# Substitutions in a nanobody against a sugar transport protein

A phenylalanine sits on an exposed strand of the target, offering a binder both an aromatic ring to lean on and a backbone to pair with. That target is the EIIA component of the N-acetylgalactosamine-specific PTS system from Enterobacterales. All structures and outcomes here are model predictions, and experiments might show something different.

The target sequence: MIGLIVSGHLNFATGMASAVKAIAGEQENIAFIDFIESISPDELEQKMREAINAMSCQQYLFLTDLPGGTPCNRAMAIMMQNPSVEVLAGVNLPMIVNAGI

The starting nanobody: QVQLVESGGGSVQAGGSLRLSCAASGSTSSIKYMAWFRQAPGKGREGVAVIDLGTYYADAVKGRFTISQDNAKNTLYLQMNSLKPEDTAMYYCAAGRSFIVTDWDRYEKFMSYWGQGTQVTVSS

Predicted structure:
Amino acid sequence: MIGLIVSGHLNFATGMASAVKAIAGEQENIAFIDFIESISPDELEQKMREAINAMSCQQYLFLTDLPGGTPCNRAMAIMMQNPSVEVLAGVNLPMIVNAGI
Amino acid sequence: QVQLVESGGGSVQAGGSLRLSCAASGSTSSIKYMAWFRQAPGKGREGVAVIDLGTYYADAVKGRFTISQDNAKNTLYLQMNSLKPEDTAMYYCAAGRSFIVTDWDRYEKFMSYWGQGTQVTVSS
Repeated sequence: MIGLIVSGHLNFATGMASAVKAIAGEQENIAFIDFIESISPDELEQKMREAINAMSCQQYLFLTDLPGGTPCNRAMAIMMQNPSVEVLAGVNLPMIVNAGI
Repeated sequence: QVQLVESGGGSVQAGGSLRLSCAASGSTSSIKYMAWFRQAPGKGREGVAVIDLGTYYADAVKGRFTISQDNAKNTLYLQMNSLKPEDTAMYYCAAGRSFIVTDWDRYEKFMSYWGQGTQVTVSS
């Protein structure tokens, strides 16, 4: 089972969550993590790790908004320490929907 | 399908305490996080507390309310201490099917299931 973690700047992830719900309905084993102004990059990374622990899946795919952005860089830091983690950047709505199917 | 049933509401004097419970039943394995919302007469529904990847509280209730859940995560609690007349509202239990980390005021629209509510009345 693959856990999905969508993350991006500001409300990217939850903006996508609203669209995913409308198109594909409620999805299992998915987290949407906004990099909001009130949290630091370290806090973002901690939320990413907490989501992995809470999902209890065998593999994880990060779907991030921008190559080289903080969500991408922090997801890649996790991938370098955890072989069950993969990272995509520059994702769009079809990529998120298809990954959930 | 998930059903959420609140209990523990009632009338209390200012400064008093109440403990709300929310029992979840049905396909409860689909629940990823839970929350309490409230709606005072003539006002919009507002978030009170959320438990997901951590606990979060509205500023108006910090230090007075505590959200918790049991080991099976099928029962959600809200311990309300030092109650004030402005805490008077219908209190709703809600649950989401996806983990969400976002701005505090955005959580309501991502809830998948809602209870019918329990009335809390705080008299001065």

Residues are numbered sequentially along each chain, without an antibody numbering scheme. The binder's CDR3 runs along the target strand that carries F32, while CDR2 meets the helix bearing K47, E50 and A51. Each mutant is made from the best design so far and compared with it.

1. Suppose Y56→N were present in CDR2. Would the nanobody become a poorer binder? No, a better one, the model predicts. The tyrosine hydrogen-bonds to target K47, whereas the smaller asparagine makes no lasting contact. That bond is evidently dispensable, though the contacts don't explain the gain. The substitution is carried forward.

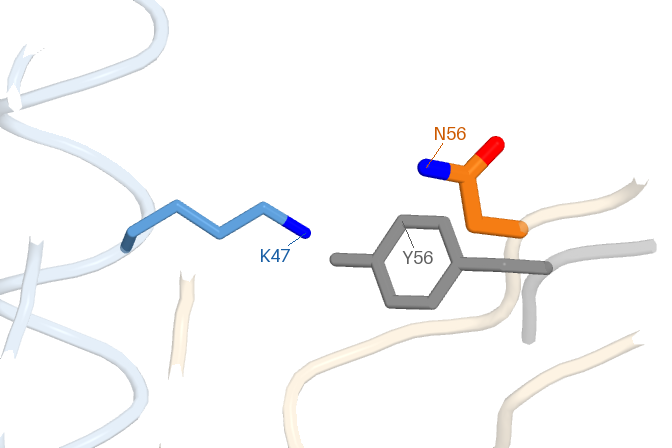
Y56→N beside target K47, with the old side chain in gray, the new one in orange and target residues in blue. Here and below, any dashes link polar atoms that lie close in one sampled model; a bond that most other predictions lack is treated as absent in the text.

2. In which direction do F99→I and W104→F, both in CDR3, push binding? Upward, by prediction. Isoleucine 99 keeps the backbone hydrogen bonding to target F32 and the packing on A31, but gives up the ring's reach to A54 and M55. Position 104 has no stable contact either way, and binder L53 now also rests on target K47. A β-branched residue may suit the strand pairing, but neither substitution can be credited alone. Both are kept.

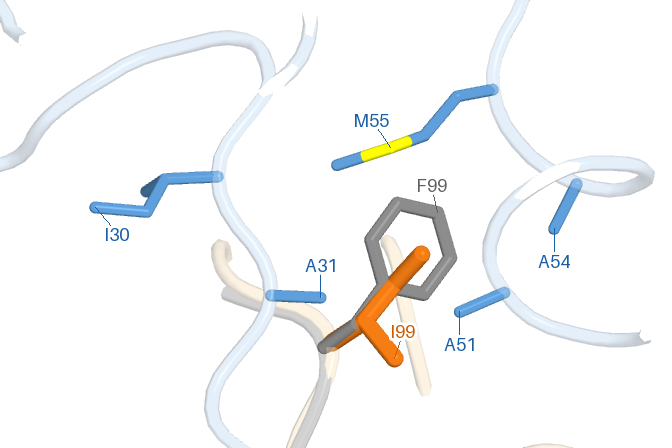
F99→I with target I30, A31, A51, A54 and M55.

3. If I introduce F110→S in CDR3, does binding go down? Yes, predicted binding drops sharply. The phenylalanine lies across T14, A17 and S18 on a target helix. Serine engages none of them, and binder I100 loses touch with T14 too. The ring probably covers a surface that a small polar side chain leaves bare, so F110 stays.

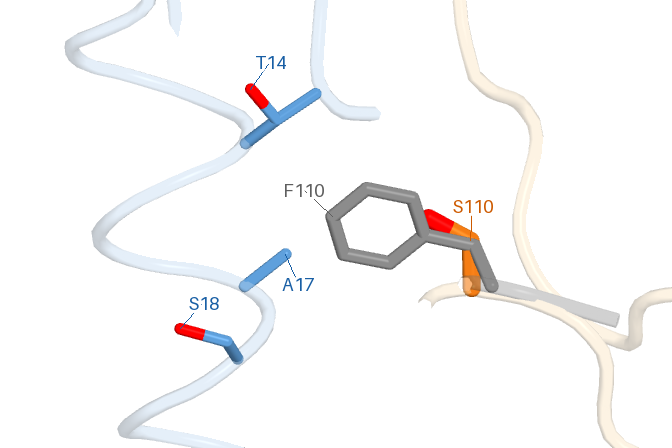
F110→S with target T14, A17 and S18.

4. Suppose CDR1 carried Y33→L. Would binding suffer? No, it is predicted to improve. Neither residue holds a contact with the target, and elsewhere binder I100 slips off target T14 and binder F110 off S18. The contacts don't account for the improvement, which might arise within the nanobody itself. L33 joins the best design so far.

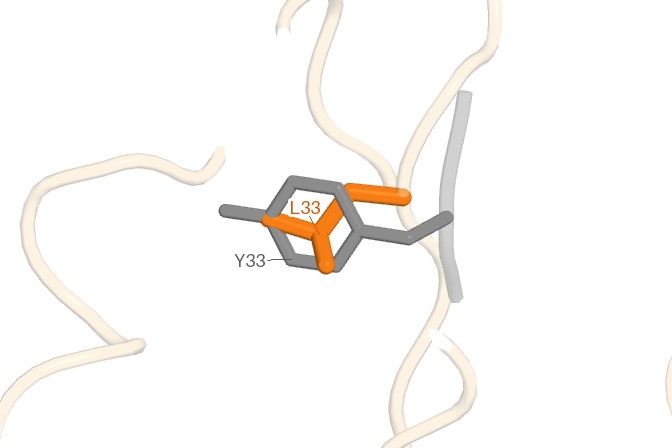
Y33→L, with no target residue close enough to draw.

5. Which way does S112→T in CDR3 move binding? Nowhere much; the prediction stays put. Both side chains offer a hydroxyl that hydrogen-bonds to target E26, and threonine's extra methyl seems to add little. Serine is retained.

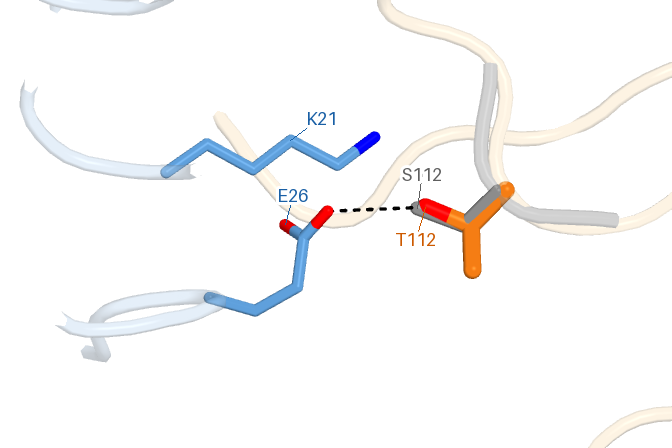
S112→T with target K21 and E26.

6. If I put V101→R in the middle of CDR3, does binding fall? Yes, steeply, in the model. Like valine, arginine pairs its backbone with target F32 and D34 and packs on I33 and K47. It adds a salt bridge to E43, and binder I99 reaches target M55. But it also brings a positive charge close to K47. That repulsion, plus the cost of fitting a long charged chain into a valine's space, may outweigh the gains. V101 stays.

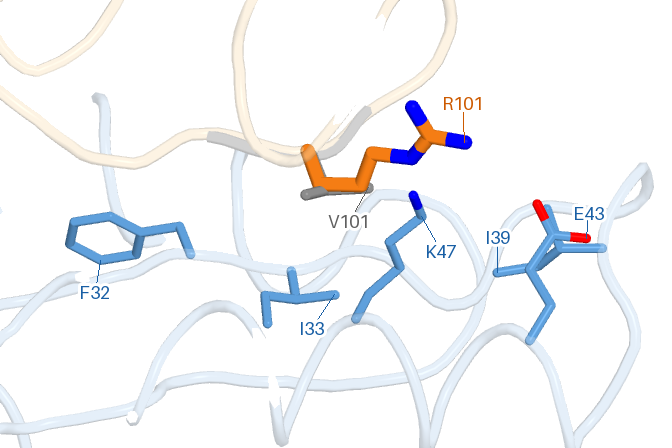
V101→R with target F32, I33, I39, E43 and K47.

7. Suppose K109→R were present in CDR3. Would this be a weaker binder? No, it is predicted to be about as good as before. The lysine only grazes target K21, and arginine finds no regular partner. Exchanging positive residues at the fringe seems to matter little, and the substitution is not kept.

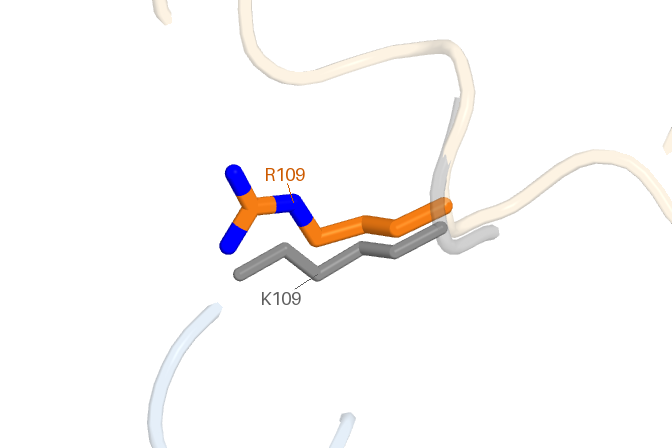
K109→R, with no target residue near enough to show.

8. In which direction does R97→Y, early in CDR3, push binding? Far downward, according to the model. Arginine packs against target E26, where its positive charge suits an acidic neighbor. With tyrosine the nanobody adopts a different pose, and the ring lands on target K47. This suggests that R97 helps set the binder's orientation, and it stays.

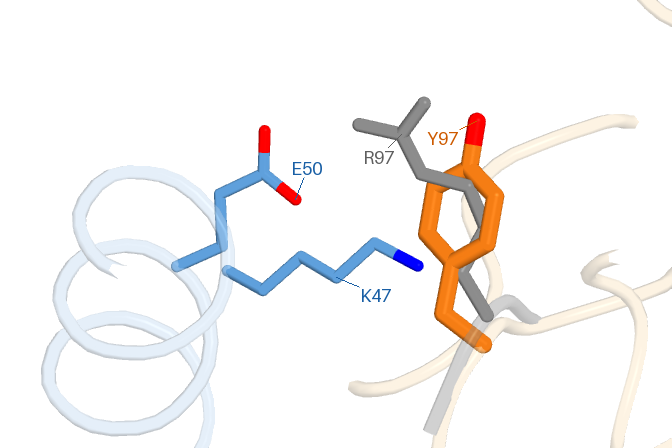
R97→Y with target K47 and E50, the old binder laid onto the new pose.

9. If I introduce D103→W and R106→Y together in CDR3, does binding go down? Yes, the prediction drops. D103 hydrogen-bonds to target N11 and packs on I36, while R106 rests on N11 and hydrogen-bonds to T14. Tryptophan spreads over L10, N11, I36 and E37, hydrogen-bonding to E37. Tyrosine packs on N11 and bonds to it, but the bond to T14 is gone. The broader contact may not repay the disturbed polar network, though the effects can't be separated. Neither substitution is kept.

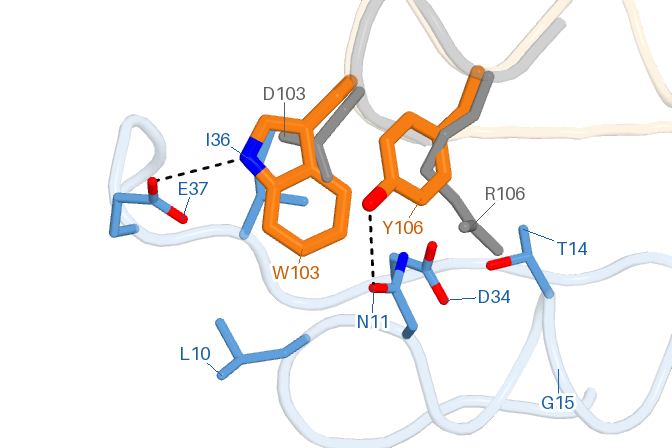
D103→W and R106→Y with target L10, N11, T14, G15, D34, I36 and E37.

10. Suppose R106→N came on its own. Would the binder be poorer? No, its predicted binding is about the same. Asparagine loses the packing on target N11 but preserves the hydrogen bond to T14. Binder T102 gains a bond to N11, while binder D103 sits near the like-charged target D34. Reaching T14 may matter more here than being long or positive. The best design so far keeps R106.

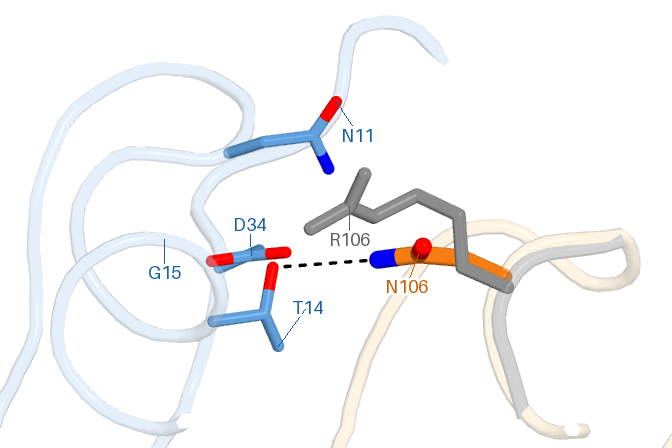
R106→N with target N11, T14, G15 and D34.

11. Where does I100→L in CDR3 take binding? It stays about level in the model. Leucine packs on target F32 as isoleucine does and also touches T14, to which binder T102 gains a hydrogen bond. Either aliphatic shape appears to suit the ring, and the added contacts bring no clear benefit. I100 remains.

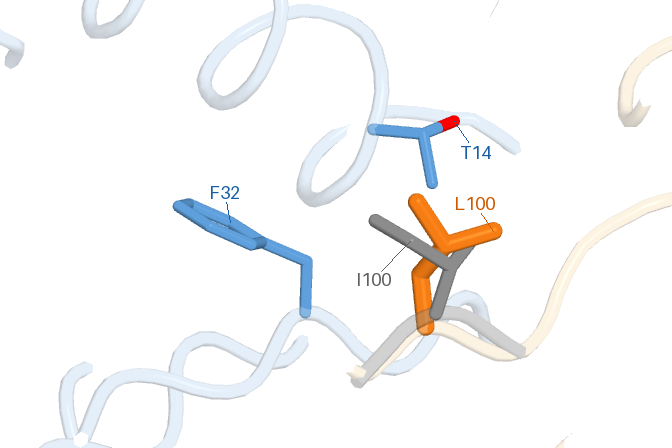
I100→L with target T14 and F32.

12. If I combine D103→V with F110→S, does binding decline? Yes, it is predicted to drop. Valine keeps the packing on target I36 but cannot hydrogen-bond to N11, which bonds to binder R106 instead. Serine again abandons T14 and A17. F110→S was costly alone in an earlier design, so it could explain the loss, leaving valine's effect uncertain. Both are set aside.

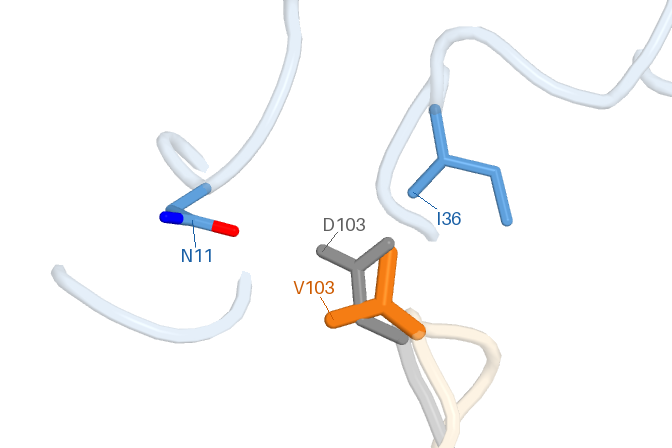
D103→V with target N11 and I36.

13. Suppose S112→N were present. Would binding weaken? No, the model finds it about as good as before. The amide hydrogen-bonds to target E26 just as the hydroxyl does, suggesting that various small neutral donors can serve. S112 is retained.

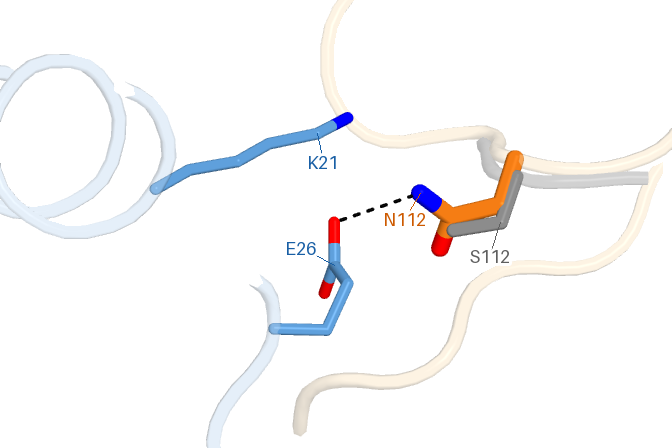
S112→N with target K21 and E26.

14. In which direction does T102→V in CDR3 push binding? Strongly downward, by prediction. Valine has nearly threonine's shape, with a methyl replacing the hydroxyl. It still packs on target T14 but loses both the packing and the hydrogen bond with D34. Target N11 also trades its bond to binder D103 for one to R106. The hydroxyl probably anchors this polar cluster, and T102 stays.

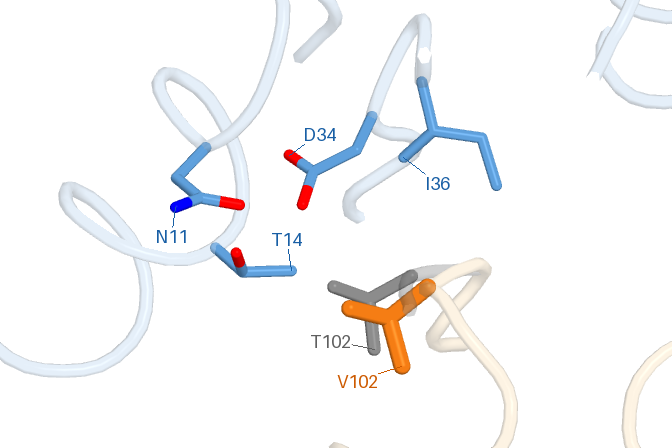
T102→V with target N11, T14, D34 and I36.

15. If I reverse a charge with R97→D, does binding go down? Yes, the computed drop is large. The contact with target E26 disappears and the pose changes, leaving aspartate in a salt bridge with K47 but near the like-charged E50. An aromatic and an acidic replacement both displace the binder, which points to the loss of arginine as the cause. R97 is kept.

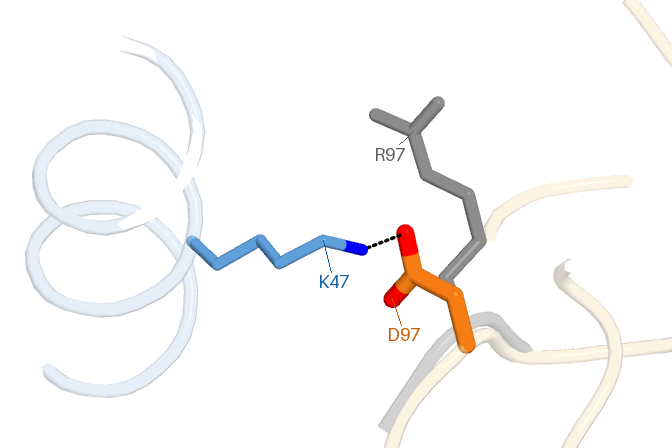
R97→D with target K47, the old binder laid onto the new pose.

16. Suppose L53→S in CDR2 came with S112→D in CDR3. Would the binder be poorer? Yes, the model says so. Leucine lies across target K47, E50 and A51, while serine touches only E50. Aspartate gains a salt bridge to target K21 but replaces the hydrogen bond to E26 with a close like charge. Elsewhere, binder S98 bonds to E26 and I99 reaches M55. Lost packing, repulsion or both could be responsible, and neither substitution is kept.

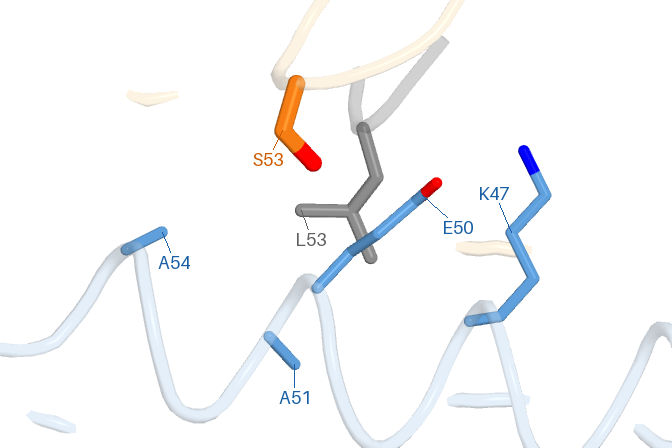
L53→S with target K47, E50, A51 and A54.

The best design overall is mutant 4, which carries Y33→L, Y56→N, F99→I and W104→F. It is predicted to bind far better than the starting nanobody, and its modelled interface is confident.

Its sequence: QVQLVESGGGSVQAGGSLRLSCAASGSTSSIKLMAWFRQAPGKGREGVAVIDLGTNYADAVKGRFTISQDNAKNTLYLQMNSLKPEDTAMYYCAAGRSIIVTDFDRYEKFMSYWGQGTQVTVSS

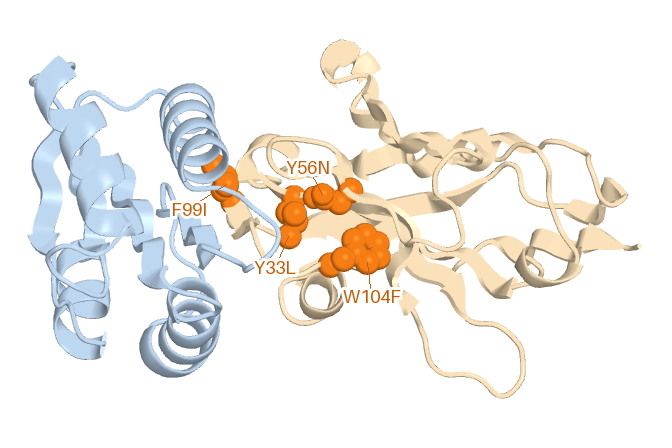
The final complex, with the target in pale blue, the binder in pale orange and side chains that differ from the start as orange spheres.

So what does this target want? The predictions favor a CDR3 whose backbone pairs with target F32 and D34, with compact hydrophobic side chains along it: isoleucine at 99, isoleucine or leucine at 100, and valine at 101. Around that core, they favor arginine at 97 beside target E26, threonine's hydroxyl at 102 for D34, and phenylalanine at 110 over T14 and A17. Position 106 accepts arginine or asparagine bonding to T14, and 112 accepts a small neutral donor for E26. L53 and D103 are sensible to keep, though they were only changed in pairs. Away from direct contact, the smaller L33 and N56 are preferred to tyrosine.

The predictions disfavor arginine at 101 beside target K47, removing the hydroxyl at 102 or the ring at 110, and tyrosine or aspartate at 97. Bulky aromatics at 103 and 106 together also fare poorly, and an acid next to E26 is suspect. A new salt bridge or a wider contact patch is not enough by itself to improve predicted binding.